Scientist: The target is an NAD(P)-binding domain-containing protein from Thermus scotoductus, possibly just one domain of it.

Target sequence: MLGLIGLGRMGLSMAKRWRARSLPVVGYDPDLEAQARARKEGIRVASSLADLAGQLTSPKTFWLMVPAGAVDSVLEGLAPYLSPEDLVVDGGNSFYRESQRRGEALAQKGVGFVDVGVSGFPG

Starting minibinder, 89 residues: MSEELEKAEEKIADGLKKALYLILIKAGVLRLEEIDPEKLGGEFMKELRKLVKKMSEDAESLTYPVADVPGVLIEIRLYFVPKRRRKKR

Predicted structure:
Amino acid sequence: MLGLIGLGRMGLSMAKRWRARSLPVVGYDPDLEAQARARKEGIRVASSLADLAGQLTSPKTFWLMVPAGAVDSVLEGLAPYLSPEDLVVDGGNSFYRESQRRGEALAQKGVGFVDVGVSGFPG
Amino acid sequence: MSEELEKAEEKIADGLKKALYLILIKAGVLRLEEIDPEKLGGEFMKELRKLVKKMSEDAESLTYPVADVPGVLIEIRLYFVPKRRRKKR
Repeated sequence: MLGLIGLGRMGLSMAKRWRARSLPVVGYDPDLEAQARARKEGIRVASSLADLAGQLTSPKTFWLMVPAGAVDSVLEGLAPYLSPEDLVVDGGNSFYRESQRRGEALAQKGVGFVDVGVSGFPG
Repeated sequence: MSEELEKAEEKIADGLKKALYLILIKAGVLRLEEIDPEKLGGEFMKELRKLVKKMSEDAESLTYPVADVPGVLIEIRLYFVPKRRRKKR
């Protein structure tokens, strides 16, 4: 079970693909309209970050699909639910220095940090 | 134009799926042998096995290209990845 935070256009698309193929996901987004749209598409959606964390088996994995500017706010909200060996994946294409800072802070808690960058996008 | 962007986003989402599996395998959360190849498809599994082998050969590498979408580079960057319980060397 994977936690997906951010149910905008890309996040919802990924959740649908992951659920359809073999990787169960629980989504979360603070925007209630985003939650409703995801539920209409058949995505399991948690009502809060606490609810999301409670549905995951340890070690937990949180995949963030939020704008790069929102990553720190999400990490702050997740902090009470992060335990050693948990993993946070930033899929928001953050700047290298910000990812390094976040990774160092999380490593002090034994929490993994990975980012996923996309470049060469057509258009 | 909107349709072209949507197709590109779907291709990116497919590449991110592969990146997710690679990350989970590197972290010891998922083992390659636990994956049903029929669930993911033969081409996906073939590419995933190649990436896992490359990653195991470069155990200390911080960046892995996961190029699954024509014209778009997707890569993961490992800042800290905890390992499952294993004897440390």

Where does the binder sit?

Colleague: Its first helix lies against a largely hydrophobic target surface that includes Met10, Met14, Trp18 and Trp63. Its second strand pairs with the target strand running from Phe113 to Ser119. The structures and all effects on binding come from computation, not experiment.

Scientist: If R77F and P82R are made together, does binding suffer?

Colleague: Yes, predicted binding suffers badly, so the start remains our working design. Binder Arg77 forms a salt bridge with target Asp115, and binder Pro82 rests against target Glu85 and Gly112. The mutant cannot be placed reliably, so contacts can't tell us which mutation is responsible.

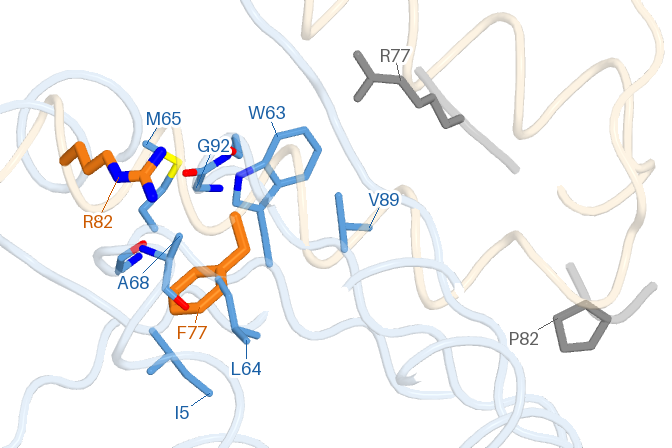
The R77F, P82R mutant laid onto the earlier pose near target Trp63, Met65 and Val89, with old side chains gray, new ones orange and target residues blue. Dashes in these pictures mark polar contacts in a single prediction; the text goes by what most predictions agree on, which may be fewer bonds.

Scientist: Evaluate F80Y: better binder, worse, or equivalent?

Colleague: A far better predicted binder, and the new working design. Both rings lie against target Ala107 and Gly110 through Gly112, with a backbone hydrogen bond to target Phe113. Neighbouring binder Tyr79 gains contact with target Val114. The hydroxyl may suit this backbone-rich patch, though it makes no new modelled hydrogen bond.

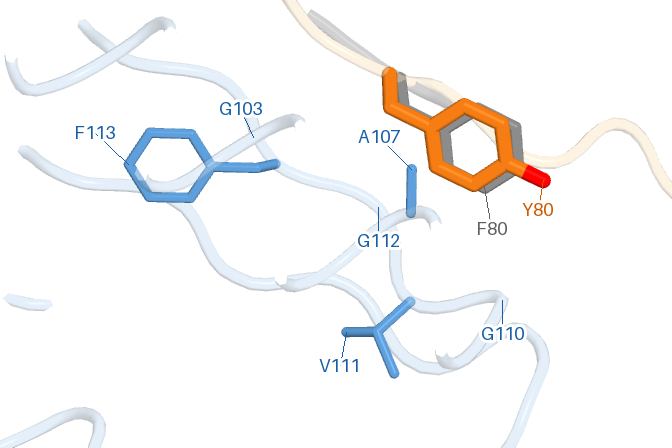
F80Y beside target Ala107, Gly110, Val111, Gly112 and Phe113.

Scientist: Does K17L with L73Y weaken the interaction?

Colleague: No, the computed interaction is essentially unaffected, and neither is carried forward. Binder position 17 stays against target Trp18, loses target Leu23, and trades a hydrogen bond to the backbone of target Arg21 for packing against that residue. Binder Tyr73 keeps leucine's backbone bond to target Ser119.

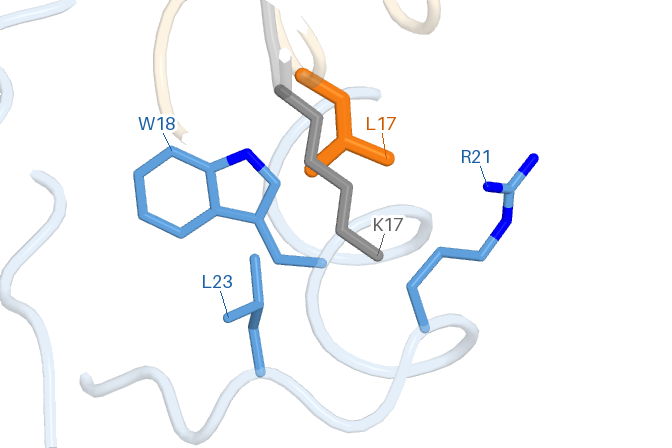
K17L beside target Trp18, Arg21 and Leu23.

Scientist: Give me a call on I23F: keep, cut, or indifferent?

Colleague: Cut; predicted binding worsens sharply, and no dependable pose emerges. Binder Ile23 nestles among target Leu87, Val89 and Val114. Phenylalanine is hydrophobic too, but its rigid ring is probably too large for that space.

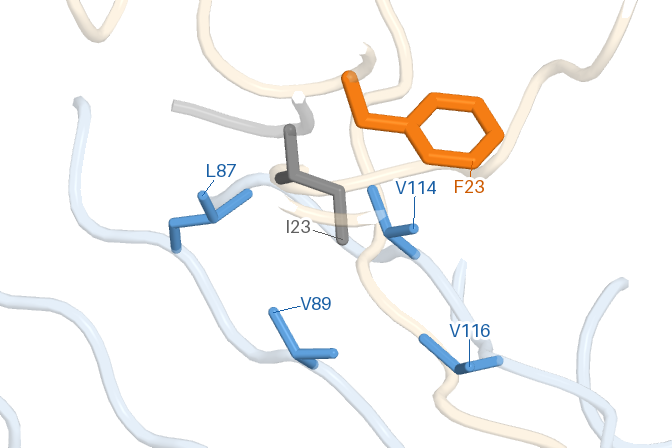
I23F laid onto the earlier pose, with target Leu87, Val89, Val114 and Val116.

Scientist: Will L73F let the binder engage the target more strongly?

Colleague: Yes, more strongly in the prediction, so it joins the working design. The residue keeps its backbone bond to target Ser119. Binder Arg77 gains contact with target Tyr96, while some contacts disappear, including binder Arg84's salt bridge to target Glu85. These changes don't clearly explain the gain.

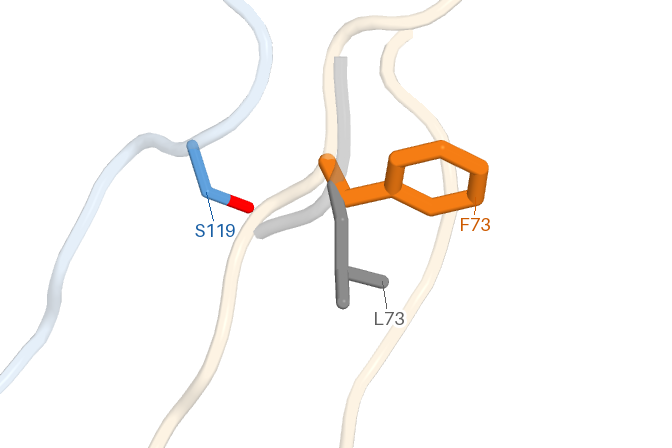
L73F beside target Ser119.

Scientist: Is L24N with Y79N likely to make the binder stickier?

Colleague: No, it is predicted to be far less sticky. Binder Leu24 touches target Leu23, whereas asparagine only grazes target Thr61 and Leu87. Binder Tyr79 spreads across target Ser99, Gln100 and Phe113 through Asp115; its replacement makes just a backbone bond to Asp115, and the binder shifts. Lost packing is a plausible cause, though neither mutation is isolated.

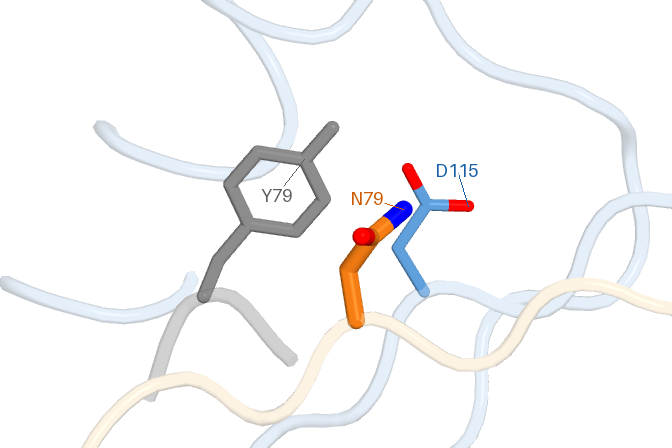
Y79N beside target Asp115, with the old binder laid onto the new pose.

Scientist: Would binding suffer with A19Y and V72Q?

Colleague: Yes, modelled binding suffers greatly, leaving no trustworthy pose. Binder Ala19 sits against target Val116, and binder Val72 against target Phe121. Tyrosine may crowd the first spot, polar glutamine may suit the second poorly, or both.

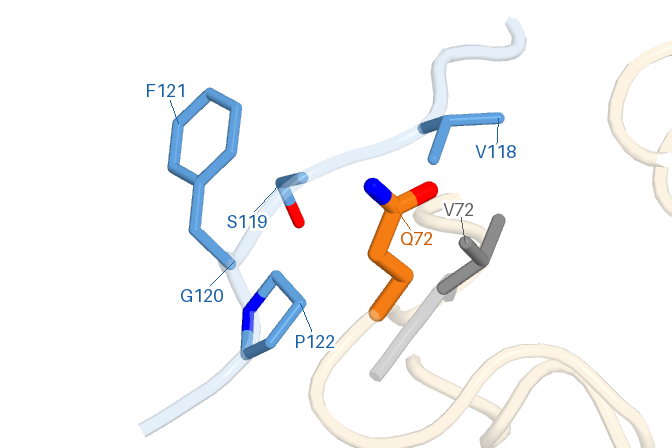
V72Q near target Val118, Gly120, Phe121 and Pro122.

Scientist: How about I12L with K17L: better, worse, or equivalent?

Colleague: A better predicted binder, and both enter the working design. Binder Leu12 meets target Met10, Val118 and Phe121, as isoleucine does. Binder Leu17 keeps lysine's contact with target Trp18 and adds target Arg21, while binder Glu9 gains a hydrogen bond to target Ser13. The helix may seat better, but neither mutation can take sole credit.

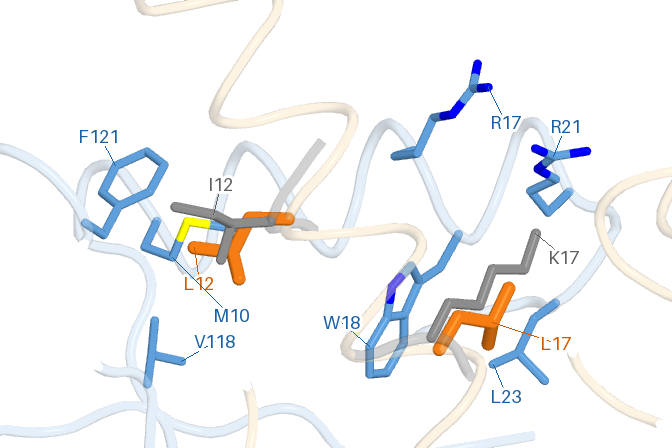
I12L and K17L among target Met10, Trp18, Arg21, Val118 and Phe121.

Scientist: Does R77F alone weaken the interaction?

Colleague: No, the predicted interaction hardly changes, and arginine stays. Phenylalanine gives up the salt bridge to target Asp115 and contacts with target Ser94 and Tyr96, but preserves the backbone bond to Asp115. That casts suspicion on P82R in the earlier pair, although the surrounding sequence now differs.

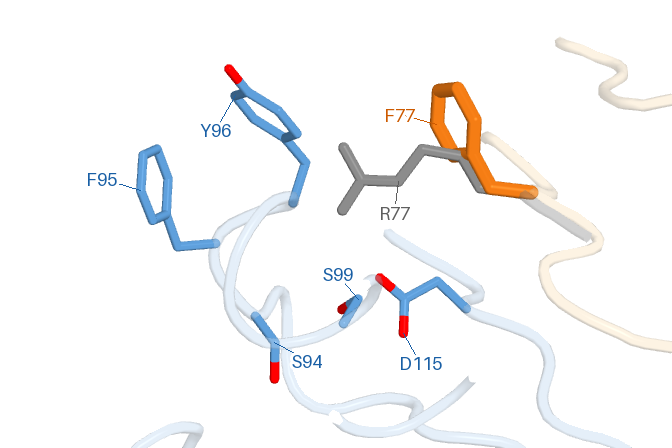
R77F near target Ser94, Tyr96 and Asp115.

Scientist: Your call on F73S: keep, cut, or indifferent?

Colleague: Indifferent; computed binding is flat, so phenylalanine stays. Serine makes the same backbone bond to target Ser119, as do leucine and tyrosine. The earlier gain from L73F is therefore hard to attribute to aromatic packing.

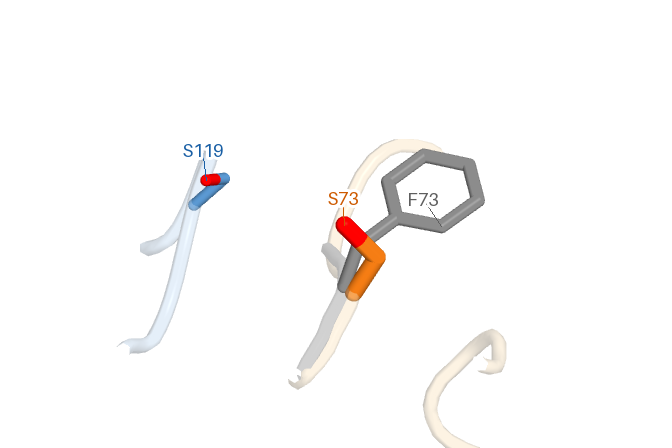
F73S beside target Ser119.

Scientist: Will V72R let the binder engage more strongly?

Colleague: No, far less strongly, by prediction. Binder Val72 lies against target Gly120 and Phe121. Arginine meets target Pro122 instead, the binder shifts, and its helix loses contacts with target Ser13, Met14 and Arg17. This position seems to favor a compact nonpolar side chain, which also fits the mutant containing V72Q.

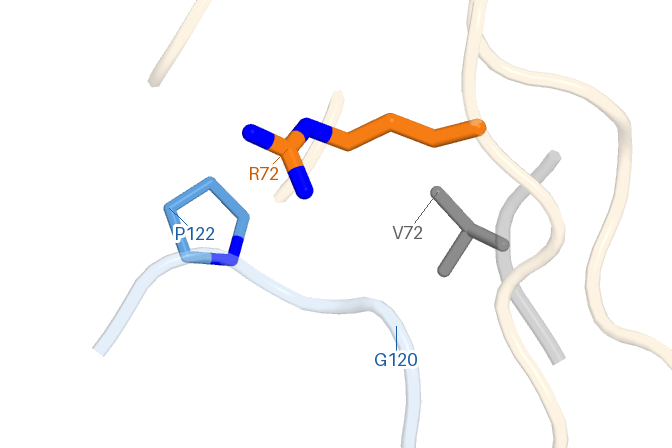
V72R near target Gly120 and Pro122, with the old binder laid onto the new pose.

Scientist: Is R84E likely to make it stickier?

Colleague: No, binding is expected to be about the same, and the working design stands. Binder Arg84 touches target Pro59 and Glu85, while glutamate finds no lasting partner. Those loop contacts appear dispensable.

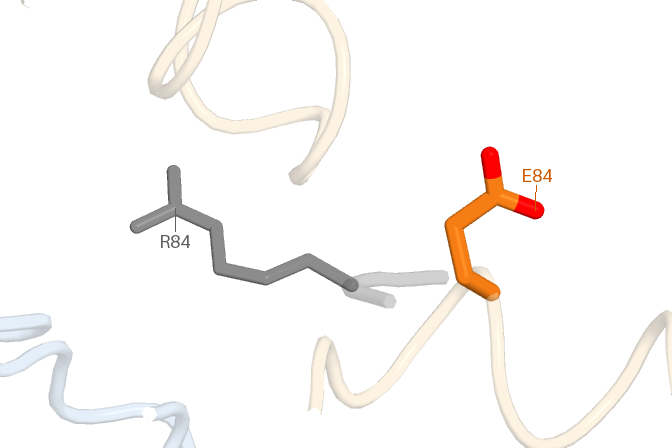
R84E with the old binder laid onto the new pose and no target residue near enough to draw.

Scientist: If A8W and A13Y are made, does binding suffer?

Colleague: Yes, predicted binding suffers. Binder position 8 moves its contact from target Phe121 to Pro122. Binder Tyr13 keeps target Met14 and Arg17 and adds Met10 and Ser13, but loses alanine's backbone hydrogen bond to target Trp18. The added bulk at either position may unsettle the helix.

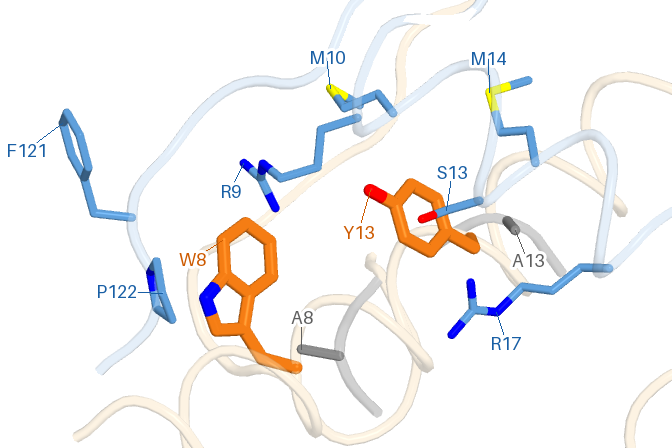
A8W and A13Y among target Met10, Ser13, Met14, Arg17, Phe121 and Pro122.

Scientist: Evaluate L17W with K39L: better, worse, or equivalent?

Colleague: A far worse predicted binder. Yet binder position 17 still touches target Trp18 and Arg21, and position 39 still touches target Ser22, so local contacts don't explain it. Farther away, binder Glu9 and Glu10 lose contacts with target Arg9, Ser13 and Arg17, perhaps because the helix is nudged.

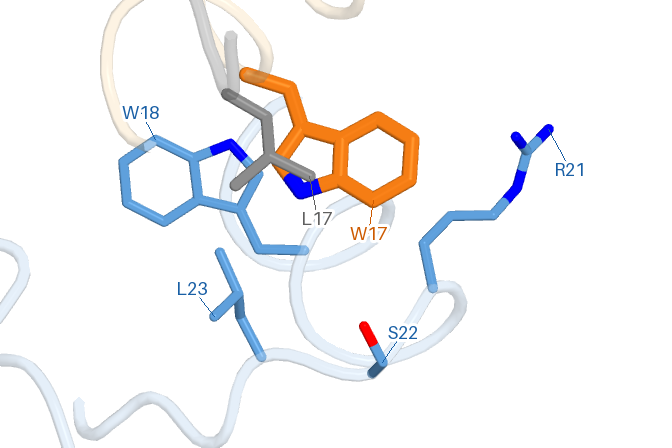
L17W beside target Trp18, Arg21, Ser22 and Leu23.

Scientist: Does L78F weaken the interaction?

Colleague: No, the modelled interaction is essentially unaffected, and leucine stays. Either side chain rests on target Val114, suggesting that this spot accepts a larger hydrophobic group without rewarding it.

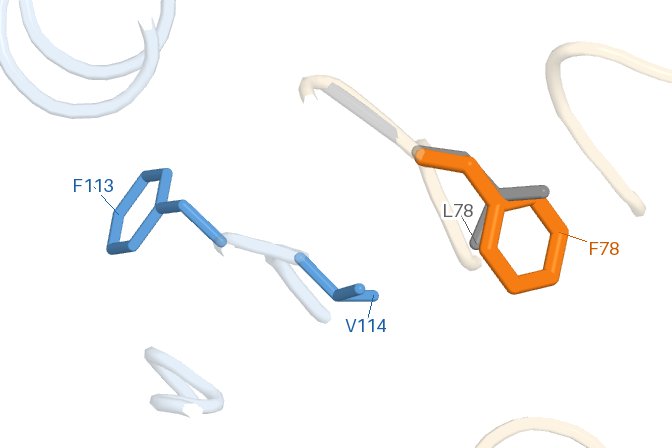
L78F beside target Phe113 and Val114.

Scientist: And I23V with L78D: keep, cut, or indifferent?

Colleague: Cut; predicted binding falls steeply. Binder Val23 retains target Val114 but no longer reaches target Leu87 or Val89. Binder Asp78 only brushes target Phe113 and Val114. Shortening one side chain and charging the other probably undermines their shared hydrophobic patch, in unknown proportions.

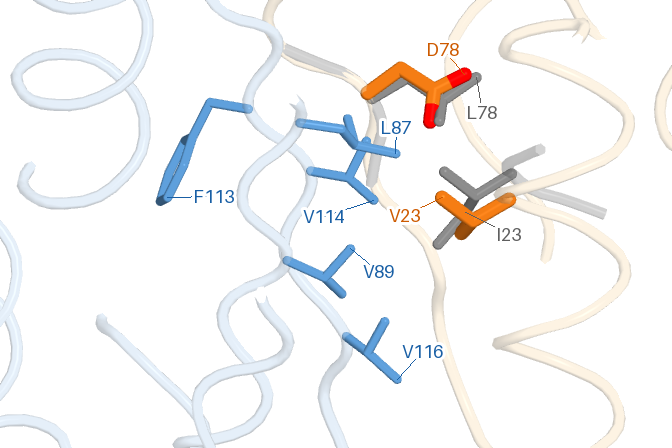
I23V and L78D near target Leu87, Val89, Phe113 and Val114.

Scientist: Will G71L let the binder engage more strongly?

Colleague: No, about as strongly in the prediction, so glycine stays. Both residues merely skim target Ser119 and Gly120, and the added side chain appears to find little to hold.

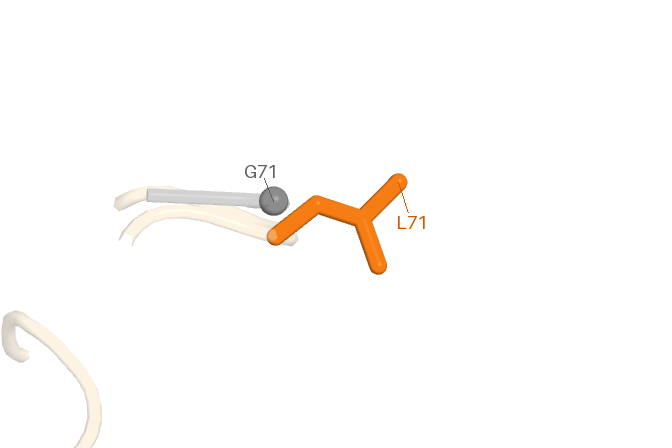
G71L, with no target residue near enough to draw.

Scientist: Which design comes out best overall?

Colleague: The one carrying I12L, K17L, L73F and F80Y. It has a confidently modelled interface and is predicted to bind far better than the start.

Its sequence: MSEELEKAEEKLADGLLKALYLILIKAGVLRLEEIDPEKLGGEFMKELRKLVKKMSEDAESLTYPVADVPGVFIEIRLYYVPKRRRKKR

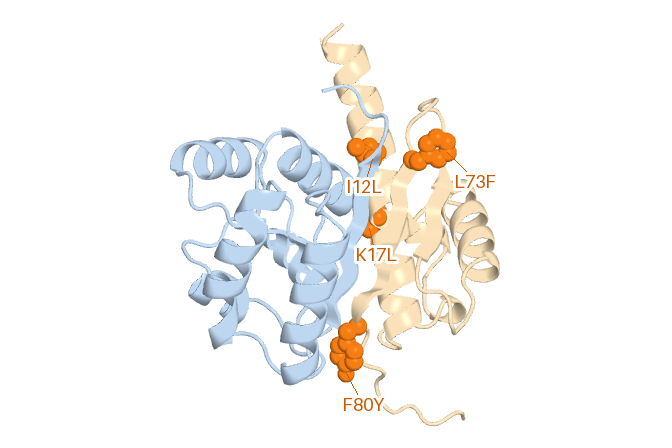
The whole final complex, with the target pale blue, the binder pale orange and side chains that differ from the start as orange spheres.

Scientist: So what does this target want from a binder?

Colleague: The predictions favor a closely fitting hydrophobic helix beside a paired strand. On the binder's helix, Leu12 meets target Met10 and Phe121, Leu16 and Leu20 meet target Trp63, Leu17 meets target Trp18, and Ile23 fits among target Leu87, Val89 and Val114. Binder Glu9 and Asp14 pair with target arginines alongside.

On the binder's strand, positions 73, 75 and 77 supply backbone hydrogen bonds, and 73 and 77 tolerate quite different side chains. The predictions favor compact, nonpolar Val72 just before the strand, leucine or phenylalanine at 78, and tyrosines at 79 and 80, with Tyr80 the clearest single gain.

They argue against phenylalanine at binder position 23 and arginine at 72. Less certainly, because the evidence comes from paired mutations, they also disfavor large aromatics at 8, 13, 17 and 19, small polar or charged residues at 24, 78 and 79, leucine at 39, and arginine in place of Pro82.